The target is a bacterial (d)CMP kinase.

Target sequence: MVDLPNIKNITISGRIGSGATTLAKKLSEVLGWEMLDGGGLFRQLEKEQGFDINKSDSRPDHFDLQYEEMVKKNLREKKHQIIQSHLAGFDAREIEGVFKVLVICEGEDGNDKTEIRVDRIVNRDKVSVEEAKNEIKQREEEHLKKFRRLYANNDESWVYWDKKYYDLVINTYPHNQEETLKIALEKMGYKG

Starting binder sequence: MREIWKQFSKEEFFALRRALDSRLERAKDRGDDEAAWVYRRALRKVLRGMKDVLGIDLPMGFDV

All structures and binding outcomes described here are computational predictions, not measurements.

In round 1, the binder with G55->W is predicted to be a hit comparable to the starting design, which remains the running best. Binder G55 lies in a loop and only grazes target P60. The tryptophan finds no stable partner despite its size, and the salt bridge from binder R48 to target E142 is lost.

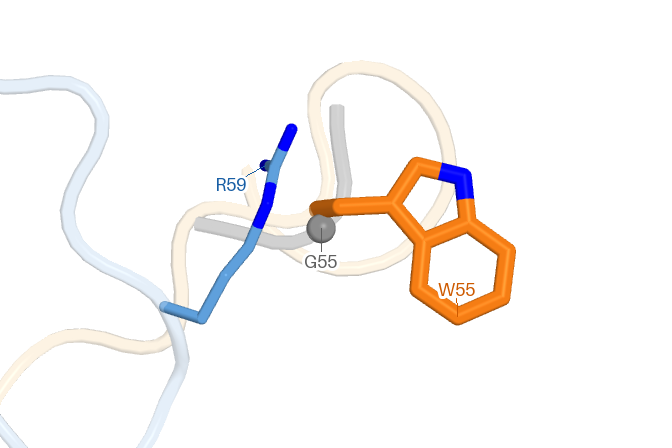
G55->W and target R59, with the old side chain in gray, the new one in orange and target residues in blue. Throughout, dashed lines are the polar contacts of just the one model drawn; some don't hold up in repeat predictions, and the text doesn't count them.

In round 2, R48->K is expected to leave binding as is, and is not kept. Binder R48, in helix 3, pairs with target E142, whereas the shorter lysine keeps the charge but makes no lasting contact. Binder F14 also leaves target F51. Neither contact appears essential.

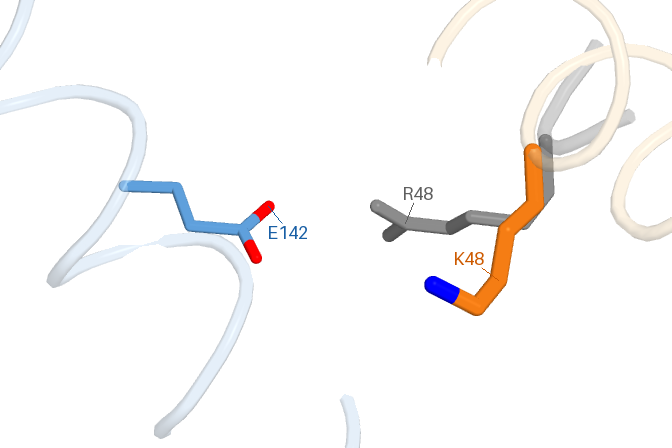
R48->K beside target E142.

In round 3, with the running best as the baseline, K10->Y + W37->L + L58->I sharply lowers predicted affinity and is discarded. In the running best, binder K10 (helix 2) rests on target I53 and hydrogen-bonds to its backbone. Binder W37 (helix 3) lies against target D125 and K126 and hydrogen-bonds to the D125 backbone, while binder loop residue L58 meets target F42. The variant cannot be placed reliably on the target, so its contacts are unknown, and no single mutation can be blamed.

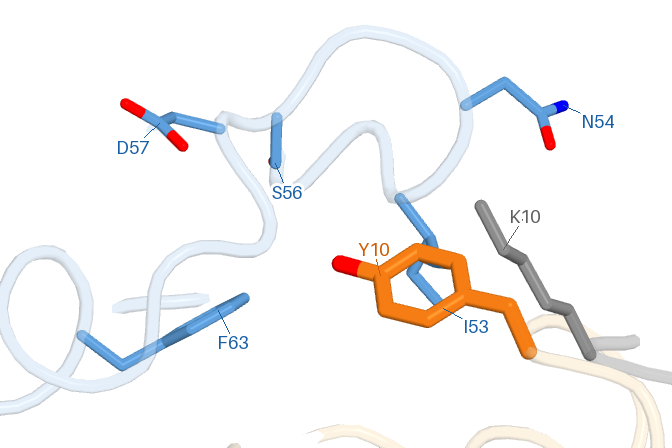
K10->Y with target I53, N54, S56, D57 and F63.

In round 4, K10->R, introduced into the starting binder, is modelled as a neutral change and is not retained. The arginine only brushes target I53, N54 and K55, giving up the lysine's hydrogen bond and packing at I53. Binder R48 also parts from target E142. The lysine's hold on the target therefore seems dispensable, although this does not show that tyrosine would fit.

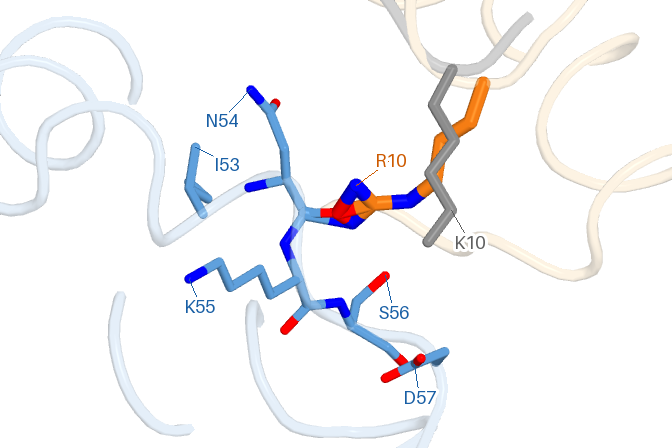
K10->R with target residues I53 through D57.

In round 5, the R18->V variant is predicted to bind about as well as the running best, which stands. Binder R18, in helix 2, forms a salt bridge with target E46, which valine scarcely reaches. Binder F62 also loses contact with target G38. The neighbouring binder R17 offers a second positive charge to target E46, which may cushion the loss.

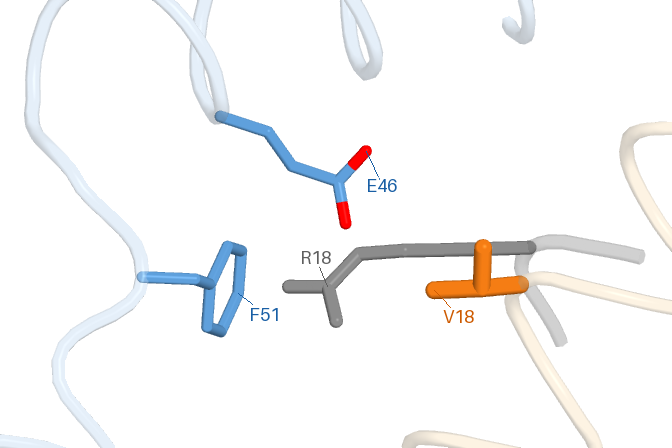
R18->V with target E46 and F51.

In round 6, the binder with G55->S is a comparable hit by prediction, and the glycine stays. The small, polar serine makes no persistent contact in place of the glancing one with target P60, suggesting that this loop position contributes little to the interface.

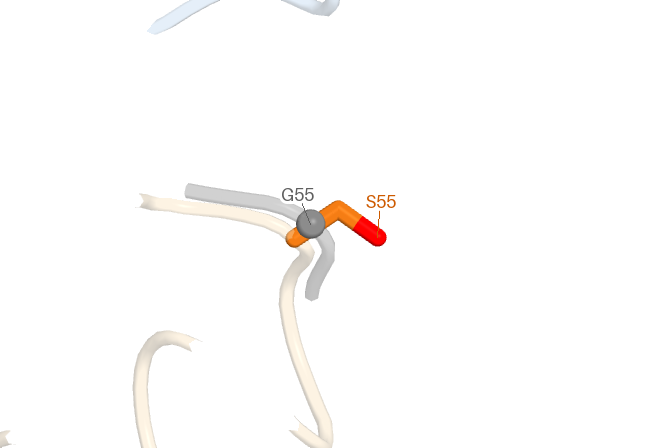
G55->S, with no target residue near enough to be drawn.

In round 7, D63->Q is expected to leave binding unchanged and is set aside. Binder D63, near the end of the C-terminal loop, sits against target H86 and forms a salt bridge with target R139. Neutral glutamine only skims target R139 and H143, and the link from binder R48 to target E142 disappears. Such ion pairs may give little net benefit because water competes for both partners.

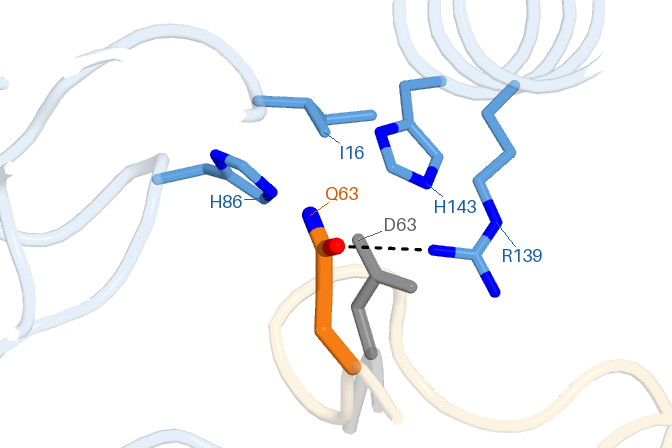
D63->Q with target I16, H86, R139 and H143.

In round 8, R44->K keeps computed affinity at the baseline of the running best and is not adopted. At this helix 3 position, lysine reproduces the arginine's salt bridges to target D125 and E135, as well as its proximity to the positive target residues R124 and R139. Either cation apparently serves. The contacts of binder R48 with target E142 and binder F62 with target G38 lapse without evident cost.

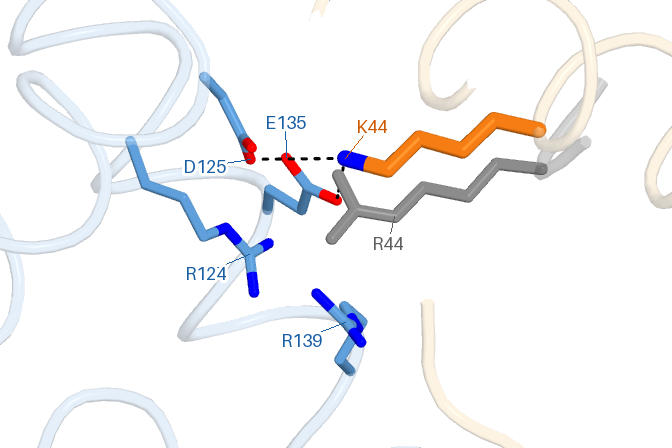
R44->K among target R124, D125, E135 and R139.

In round 9, introducing G55->Y is a neutral change for predicted binding, and the starting design is retained. Glycine's faint contact with target P60 gives way to no steady interaction, and binder F62 slips off target G38. Tyrosine thus behaves like tryptophan and serine, consistent with a side chain that has little to engage.

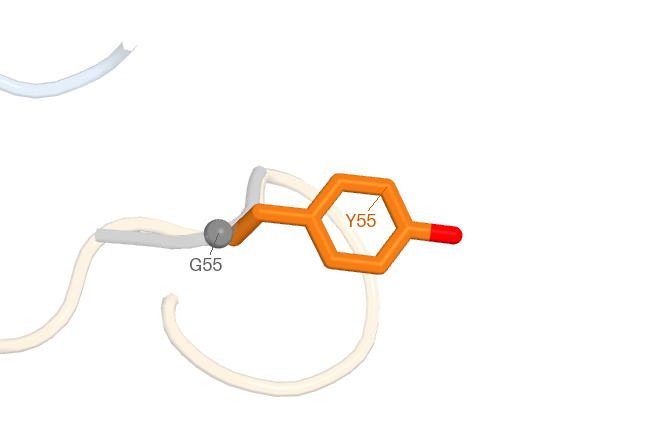
G55->Y, with no target residue within drawing range.

In round 10, versus the running best, the R17->E variant is modelled as an equally good binder and is not carried forward. Binder R17, in helix 2, lies on target F42 and pairs with target E46. Glutamate loses both interactions and places a negative charge beside E46, while binder F62 loses target G38. The contacts do not explain why this charge reversal is tolerated.

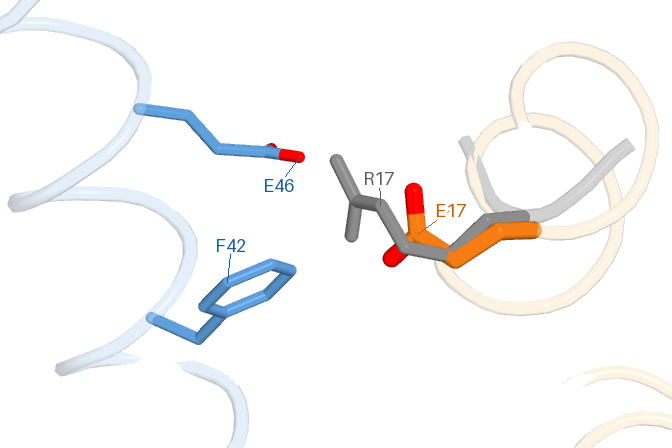
R17->E with target F42 and E46.

In round 11, the binder with R48->P is computed to be a hit comparable to the running best, which is unchanged. Proline removes the salt bridge to target E142 and, lacking a backbone NH, may distort helix 3. Salt bridges from binder R44 to target E135 and binder D57 to target K146 also go. Possibly in compensation, binder I56 settles against target F51 and the backbone of binder M60 hydrogen-bonds to target H143.

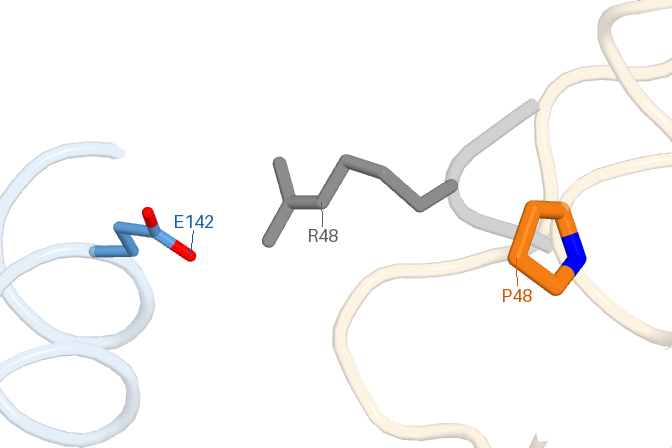
R48->P beside target E142.

In round 12, R17->V is expected to improve binding, and the variant becomes the running best. Valine gives up the salt bridge to target E46 but stays against target F42. Binder F14 gains packing with target F63, and binder R18 with target E46, while binder R48 and F62 lose target E142 and G38, respectively. Since arginine and glutamate perform alike, charge seems to matter little here, and a compact nonpolar group may let helix 2 fit the target's aromatic patch better.

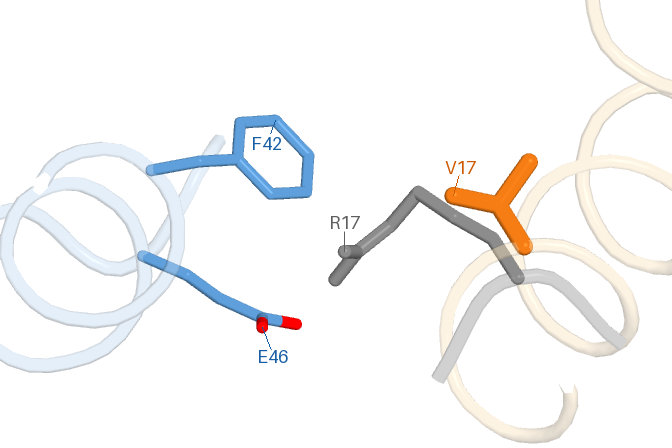
R17->V with target F42 and E46.

In round 13, with the V17 running best as the baseline, G61->F greatly raises predicted affinity and is carried forward. Binder G61, in the C-terminal loop, offers only a backbone hydrogen bond to target Y67, whereas phenylalanine sets a ring against target F42. Binder R18 now also reaches target F42, and binder R41 hydrogen-bonds to the backbone of target K126 and touches target V127. Binder L58 leaves target F42, and hydrogen bonds from binder W37 to target D125 and binder M60 to target D64 are lost. Burial of aromatic surface plausibly drives the gain, though replacing glycine may also restrain the loop.

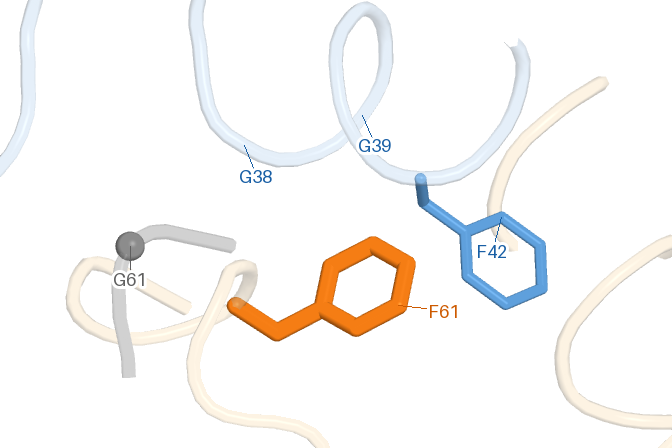
G61->F with target G38, G39 and F42, with the previous binder superimposed on the new pose.

In round 14, M60->P, introduced into the binder carrying V17 and F61, is a major setback for predicted binding and is rejected. Binder loop residue M60 spans target G38, F42 and Y67, whereas proline rests only on target H143. Binder V17 and R18 both come off target F42, and binder E25 loses its salt bridge to target R43. New contacts from binder R44, D57 and L58 to target E135, K146 and F42, respectively, evidently do not compensate. Proline is probably too short and rigid to stand in for methionine on this aromatic surface.

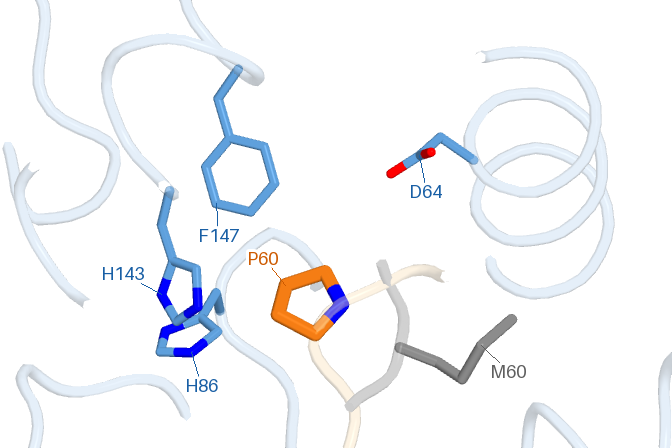
M60->P with target D64, H86, H143 and F147, with the previous binder superimposed on the new pose.

In round 15, versus the running best, the V17->R + W37->A + P59->S variant is predicted to be the stronger binder, and all three mutations are kept. Binder R17 stays on target F42 and recovers its salt bridge to target E46. Binder A37 still contacts target D125 and K126, so that contact needs no large ring. In the loop, binder S59 trades proline's packing against target F63, D64 and Y67 for a hydrogen bond to target H143. Elsewhere, binder R41 hydrogen-bonds to the backbone of target D125, binder R44 leans on target E135, and binder D57 approaches the like-charged target E142. Binder R18 loses its packing with target F42 and E46, and binder E25 its pairing with target R43. No mutation can be credited alone, and the earlier preference for valine at position 17 cautions against crediting the restored salt bridge.

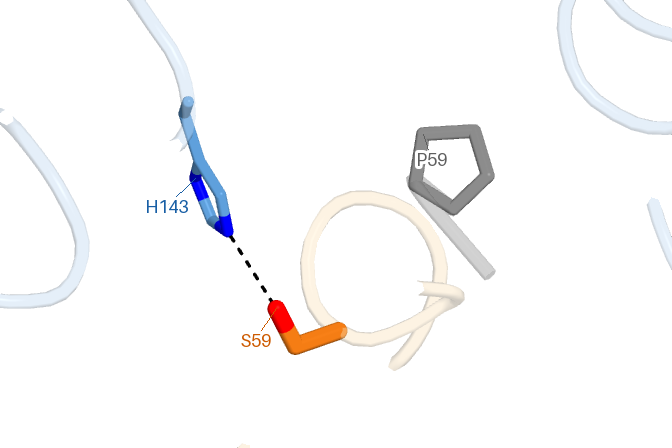
P59->S beside target H143, with the previous binder superimposed on the new pose.

The round 15 variant is the best design overall. It differs from the start by W37->A + P59->S + G61->F and is predicted to bind far more strongly, with a confidently modelled interface.

Final binder sequence: MREIWKQFSKEEFFALRRALDSRLERAKDRGDDEAAAVYRRALRKVLRGMKDVLGIDLSMFFDV

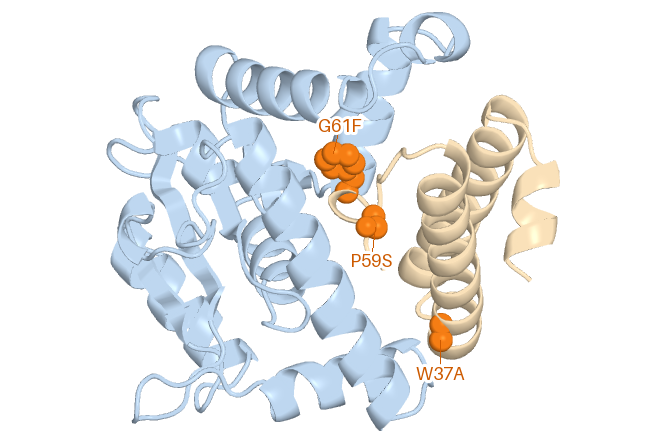
The final complex, with the target in pale blue, the binder in pale orange and side chains that differ from the start as orange spheres.

The predictions favor a binder that covers target F42, F63 and Y67 with nonpolar side chains. The clearest preferences are phenylalanine at binder position 61 and methionine over proline at 60, although M60 lies on target H143 and F147 in the final design. Binder F14, I56, L58 and F62 complete the hydrophobic cover. Binder position 17 suits a side chain that reaches target F42, with valine preferred as a single mutation, while A37 and S59 are supported only together with R17.

Around this core, the favored design pairs binder R17 and R18 with target E46, binder D21 with target R43, and a cation at binder position 44 with target D125 and E135. The single substitutions tried at binder positions 10, 18, 48, 55 and 63 make little predicted difference. The changes to avoid are proline at binder position 60 and the combination K10->Y + W37->L + L58->I.